Mutating a nanobody against a Neisseriaceae Smg homolog

The starting design is a nanobody that sits against a largely helical surface of the Protein Smg homolog from Neisseriaceae, meeting it mainly through CDR3, with help from CDR1. All structures and binding outcomes described here are computed, not measured. Residues are numbered sequentially along each chain, not by an antibody scheme.

Target sequence: MRNVVAFLLEHFADVRDIPQPQDLGEMLEDAGFEYDDISDALTCVHLLDELPEINQSSLHRQQPALRVYHIEELEILSTEIRGLLHFLEHSGTINAMQREYIIHALMHLPYDNITLENAKVLALLVLWAHRSELPVLIGDELMSVLHGKSTMQ

Starting nanobody: QVQLQESGGGVVGPGGSLRLACAFSGRSSSKAPMAWFRQTPGEERDFVAAISSDGDRTSYGDFVEGRFTITRDNAKNTVNLQMNFLKPEDTADYYCAALYNFRSRDLINYWGQGTQVTVSS

Predicted starting complex, target first:
């Protein structure tokens, strides 16, 4: 997934410039990306369109508070992932709506792909999609995930 | 490209059974979750059933009520829909689909051409 998201952020200035899923999927296959990486990335991009429905169920009041996790979320989201989300929100890097997107998208991934790395990749994706500002130190750490493991040259 | 071809449609009396098959082929087709949808004229396509790429997870539309069973055989590159206790309301065009994600029913990779099922007295 990381390599596809890196490609998207490099090739498109705006999330609205991304082609429809079928055209995007074909383009990524022709570029040589693996099906599993394409599938996961397209799913996460698609879920950006569902953001209002996700947030209405969880964040109706939108007050700064500790996020209470459901039992299913606790079983799937590691303490490291939950710690990352808490840090990003408390530092002002992401808002509560963006946190809920990241959780929702992670829950759609295969269990083995619900990782701290992919949580960081999803944070970058939603911040990019919303044109949100990145604090310099946090932005450098998140971007290193894409660049340190990207094989696209 | 993924290619999908449905078969097994036909005419059956109420309470009868049909078995739909979908042959899938193409690059990475065995990695795709597969689904069945149905459509009556003038309506949107309704979700019928989905199966994960390894066959371990299944999901059904509420109207199925335990009457249909989706299965897949990756060695034969087929997905099947066993339909039992058919009702006139089940009359529709049935479409096989390849999904990008088992949980995202509206994120379709490829559609099949459809096969007609008619349940008549």

In CDR3, Tyr100 lies against target Tyr35, Ser39 and Leu42, and Leu107 against target Pro21, Leu42, Thr43 and His46. The binder's Asn101 and Arg103 hydrogen-bond to the target backbone at His108 and Met107, respectively. In CDR1, Ser28 and Lys31 rest on target Tyr35.

The first round makes Y110S in CDR3, where the tyrosine has no stable contact. For this variant, predicted binding improves, and it becomes the running best. Ser110 grazes target Gln22, while binder Gln1, Ala32 and Tyr100 gain contacts with target Glu29, Tyr35 and Gly25, respectively. Removing the bulky ring may let the nanobody settle more closely.

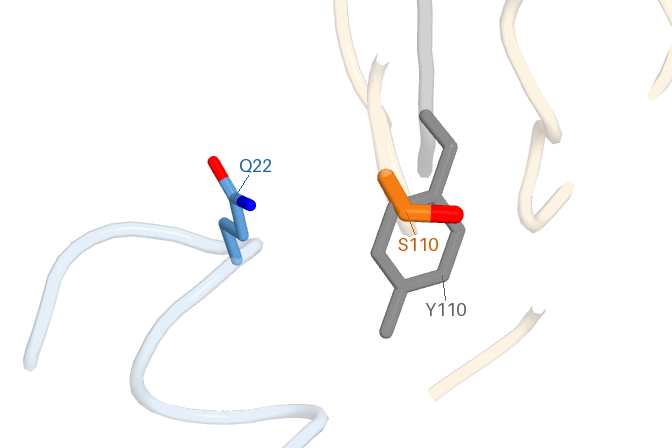
Y110S beside target Gln22, with the old side chain gray, the new one orange and the target blue. In every panel, a dashed line is a polar contact in that particular model; the text counts only contacts that most of the models share.

Round two pairs R103M with L107Y. Arg103 now only brushes target Met107 and His108, while Leu107 nestles among target Pro21, Leu42, Thr43 and His46. The variant's predicted grip is far looser than before. No reliable pose emerges; tyrosine may be too large for the leucine's site, but the mutations cannot be separated.

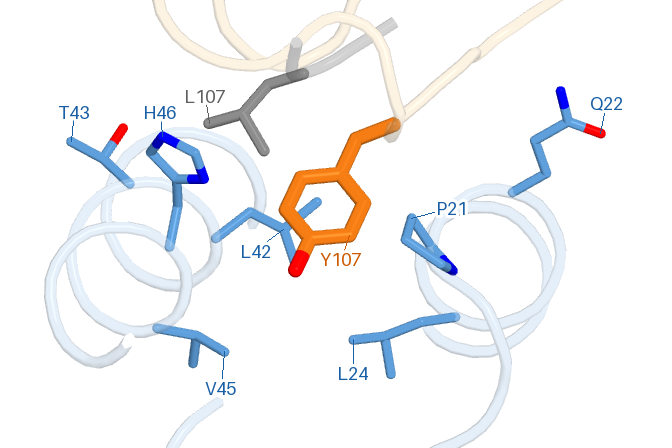
L107Y among target Pro21, Leu42, Thr43, His46 and their neighbors.

Round three combines D106N, L107I and I108L. Flanking Leu107, Asp106 leans on target His46 and Ile108 skims target Gln22. In this binder, the mutations reduce modelled binding. Asn106 only grazes His46, Ile107 loses target Pro21, and Leu108 lightly meets Pro21 and Gln22, while the CDR1 salt bridges rearrange. Even conservative changes seem able to loosen the fit here.

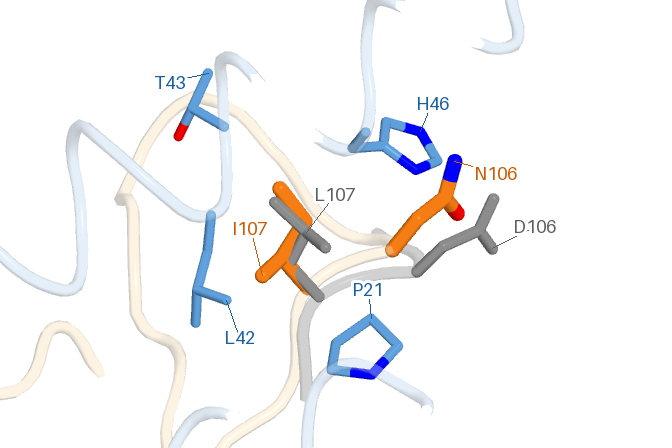
L107I and D106N with target Pro21, Leu42, Thr43 and His46.

Round four introduces A32W, Y100W and R103N. Ala32 contacts target Tyr35, and Arg103 brushes target Met107 and His108. Tyr100 spans target Gly25, Tyr35, Ile38, Ser39 and Leu42 and hydrogen-bonds to Glu29. The set is predicted to disfavor complex formation strongly. Trp32 still meets Tyr35 and Asn103 grazes His108, but Trp100 loses Tyr35 and the Glu29 bond. The larger rings may fit poorly around Tyr35.

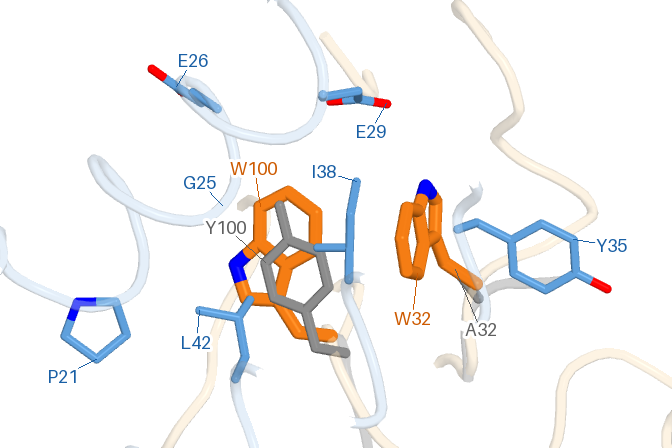
Y100W and A32W near target Gly25, Glu29, Tyr35, Ile38 and Leu42.

Round five tries K31R, Y100R and D106S. Lys31 touches target Tyr35 and forms a salt bridge with Asp36, Tyr100 covers the same broad patch, and Asp106 meets target His46. For this variant, computed binding deteriorates sharply. It cannot be placed with confidence, possibly because a charged arginine suits the partly nonpolar patch poorly, though any of the mutations could contribute.

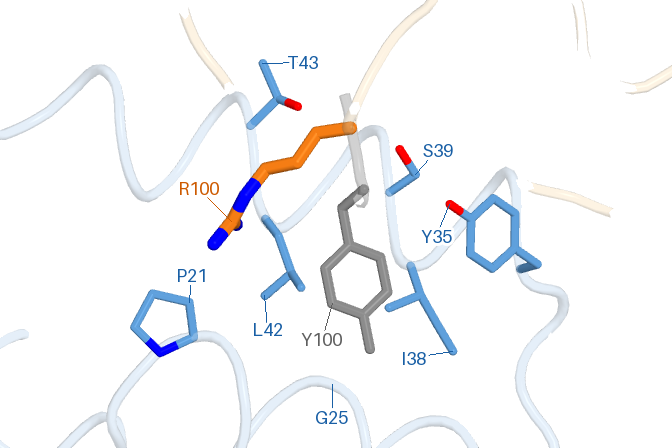
Y100R near target Tyr35, Ile38, Ser39 and Leu42.

Round six makes A32F alone, at the alanine touching target Tyr35. The variant's grip is expected to be looser than before. Phe32 keeps that contact, but binder Lys31 loses its salt bridge, Leu99 its backbone hydrogen bond to Tyr35, and Tyr100 its contact with target Gly25. The added bulk probably displaces its neighbors.

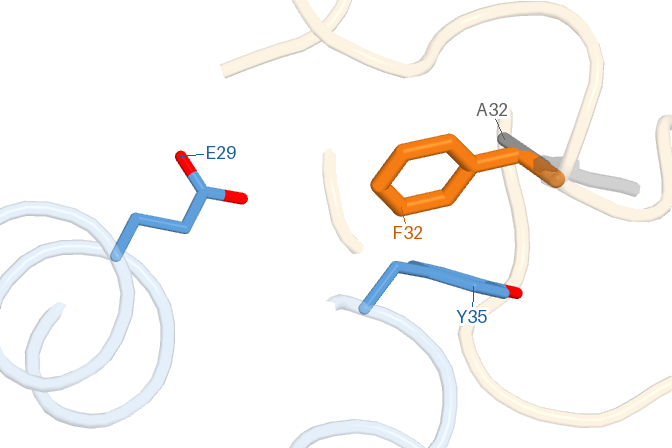
A32F beside target Glu29 and Tyr35.

Round seven couples A32F with S104V. Ala32 lies on target Tyr35, and Ser104 scarcely reaches target His46. In this binder, the pair boosts predicted binding, and both mutations join Y110S in the running best. Val104 now presses against His46, Phe32 stays on Tyr35, and binder Lys31 gains a backbone hydrogen bond to that tyrosine. Since A32F alone does worse, the valine appears responsible, plausibly by offering the histidine ring a nonpolar surface. It is not tested without Phe32.

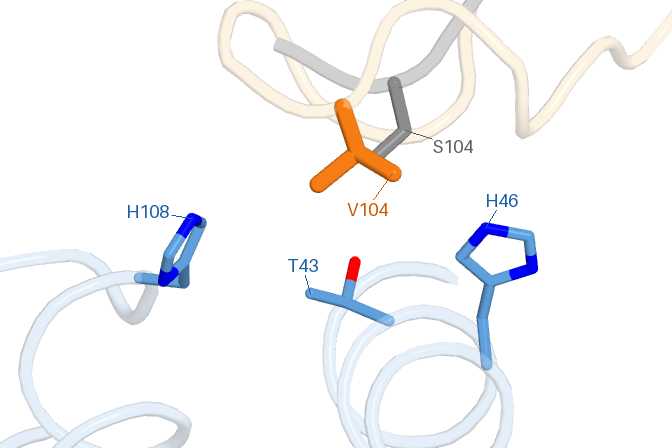
S104V with target Thr43, His46 and His108.

Round eight makes D56G in CDR2, where the aspartate has no lasting contact. D56G likely leaves complex formation about unaffected and is not kept. The glycine makes no steady contact either, consistent with a position outside the interface.

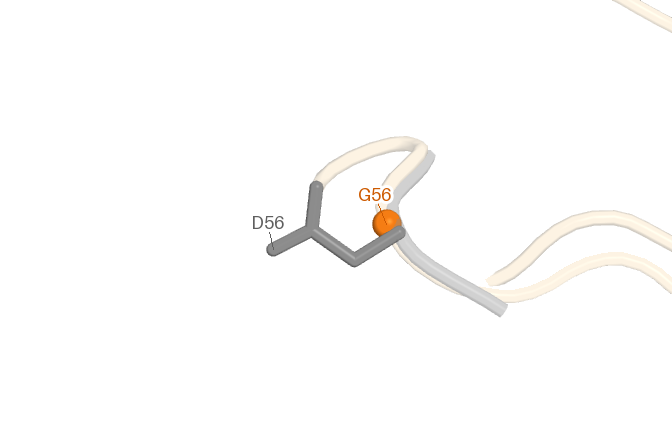
D56G, with no target residue close enough to draw.

Round nine combines Y100D and R103F. In the running best, Tyr100 contacts target Leu42 and makes a backbone hydrogen bond to Ser39, while Arg103 bonds to the backbone of target Met107 and lies along His108. For this variant, predicted binding falls steeply. No dependable pose is found. Aspartate would put charge beside a leucine, and the phenylalanine side chain cannot donate a hydrogen bond, so either could be costly.

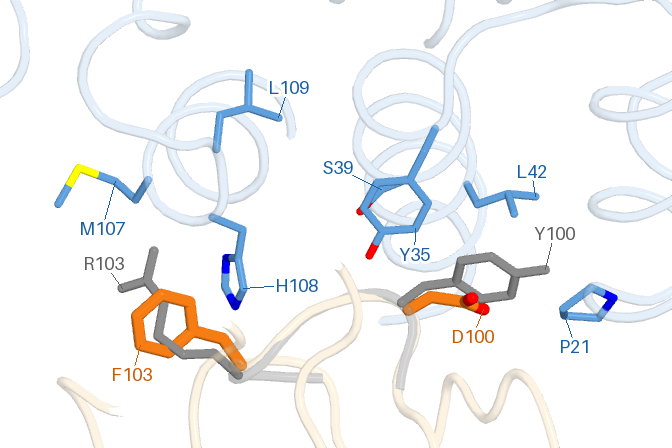
R103F and Y100D laid onto the earlier pose, near target Ser39, Leu42, Met107 and His108.

Round ten pairs S28E with Y100L. Ser28 only skims target Tyr35, and Tyr100 holds target Ser39 and Leu42. The variant's modelled grip is much looser than before. Both new residues keep those contacts, although binder Leu107 loses Leu42. The contacts hardly explain so large a loss: leucine may not fill the ring's space, or Glu28 may be unwelcome near this acidic target.

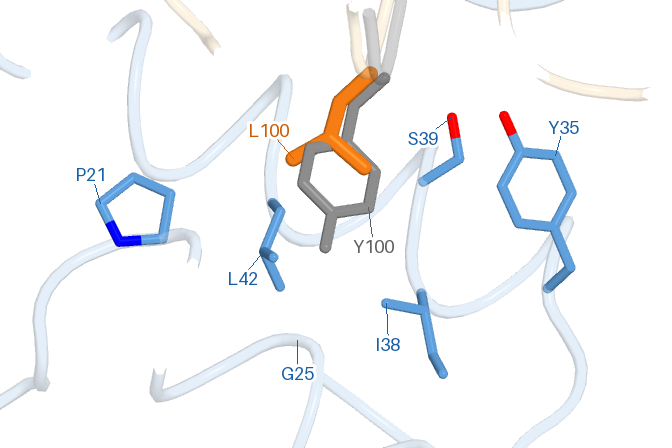
Y100L near target Tyr35, Ile38, Ser39 and Leu42.

Round eleven brings K31Y, P33Y and N101K. Lys31 rests on target Tyr35, which Pro33 just reaches, and Asn101 hydrogen-bonds to target Thr43 and the His108 backbone. In this binder, the mutations greatly reduce computed binding. The pose becomes uncertain. A long lysine probably cannot reproduce asparagine's compact bridge, and the tyrosines may also disturb CDR1.

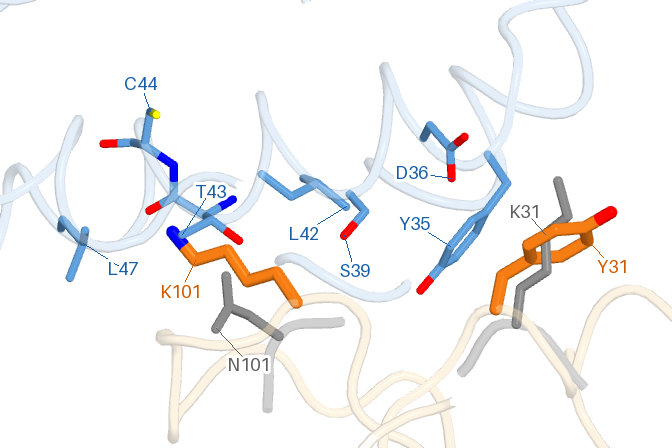
K31Y and N101K laid onto the earlier pose, near target Tyr35, Asp36, Ser39 and Thr43.

Round twelve makes D106K and L107K. Asp106 hydrogen-bonds to target His46, close to the like charge of target Glu50, and Leu107 occupies its site by target Pro21 and Leu42. The pair is predicted to disfavor complex formation heavily, and no credible pose results. Any benefit from reversing the charge near Glu50 is presumably outweighed by burying a lysine at 107 or losing the His46 bond.

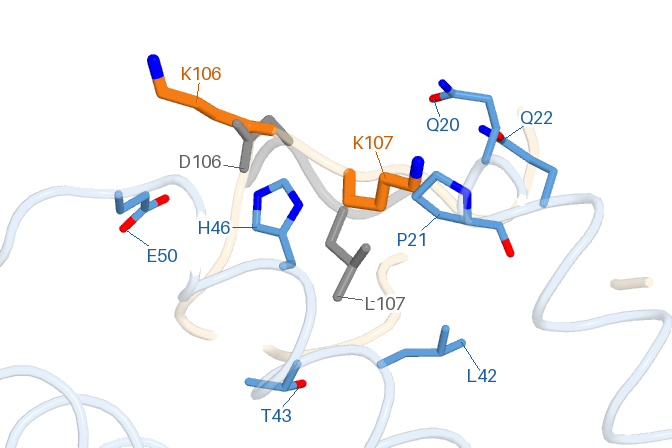
L107K and D106K laid onto the earlier pose, near target Pro21, Leu42, His46 and Glu50.

Round thirteen tries R103W and L107N, replacing the arginine bonded to target Met107 and the leucine beside target Pro21 and Leu42. For this variant, expected binding deteriorates severely. Its placement is unresolved. Asparagine would supply less nonpolar surface than leucine, and rigid tryptophan may be unable to reach the target backbone as arginine does.

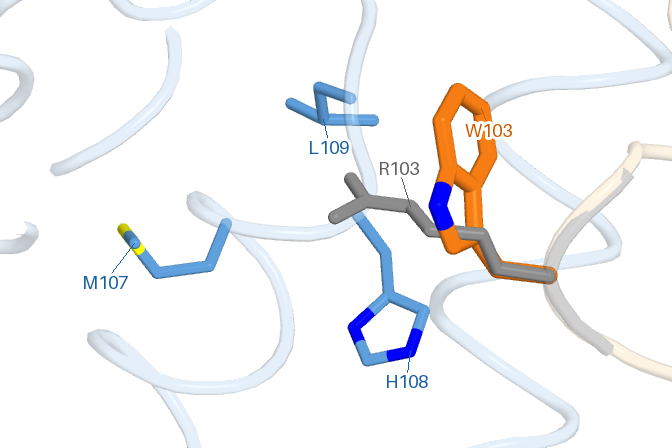
R103W laid onto the earlier pose, beside target Met107, His108 and Leu109.

Round fourteen makes F102I, at a CDR3 residue with no persistent contact. The variant's predicted grip is scarcely tighter or looser than before, and the running best stands. Ile102 does not engage the target either, which probably explains the tolerance.

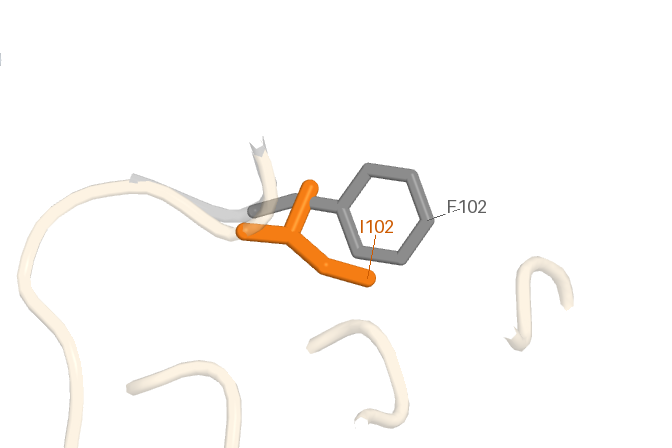
F102I, with no target residue near enough to show.

Round fifteen combines R57S, L99I and N109A. Arg57 in CDR2 has no steady contact, while Leu99 grazes target Tyr35 and Asn109 grazes target Gln22. In this binder, the mutations boost modelled binding, and all are kept. Their own contacts are unchanged, but binder Arg27 now lies against target Glu29, and Tyr100 against target Ser39. A subtle adjustment of the loops is plausible, though no single mutation can be credited.

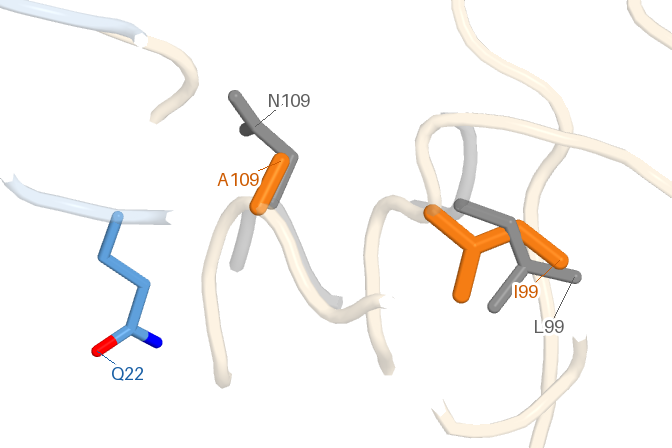
N109A and L99I with target Gln22.

The overall best design carries A32F, R57S, L99I, S104V, N109A and Y110S. It is predicted to bind far better than the starting nanobody, with a confidently modelled interface.

Final nanobody: QVQLQESGGGVVGPGGSLRLACAFSGRSSSKFPMAWFRQTPGEERDFVAAISSDGDSTSYGDFVEGRFTITRDNAKNTVNLQMNFLKPEDTADYYCAAIYNFRVRDLIASWGQGTQVTVSS

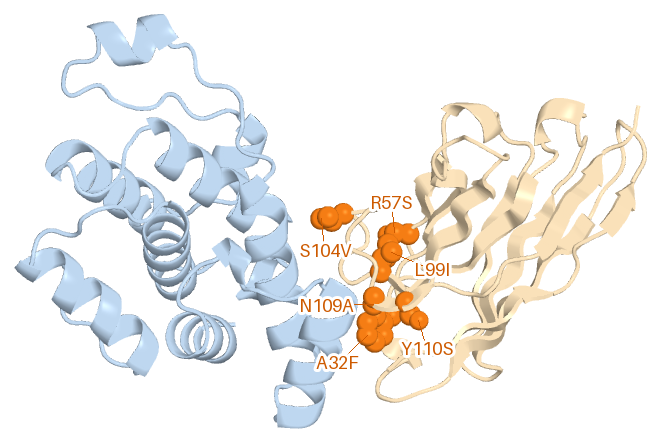
The final complex, with the target pale blue, the binder pale orange and side chains that differ from the start as orange spheres.

Against this target, the predictions favor an interface carried by CDR3. Tyrosine at binder position 100 covers target Ser39 and Leu42, leucine at 107 fits among target Pro21, Leu42, Thr43 and His46, and a small nonpolar valine at 104 adds contact with His46. Around them, hydrogen bonds run from Asn101 to target Thr43 and His108, from Arg103 to the target backbone at Met107 and His108, and from Asp106 to target His46. CDR1 supports this core, with Lys31 and Phe32 on target Tyr35 and Arg27 paired with target Glu29, while serine is preferred to tyrosine at binder position 110. The predictions argue against enlarging position 32 on its own, and against putting charge or a different shape at 100 or 107 or replacing the hydrogen-bonding side chains, although those CDR3 positions are only ever changed alongside others.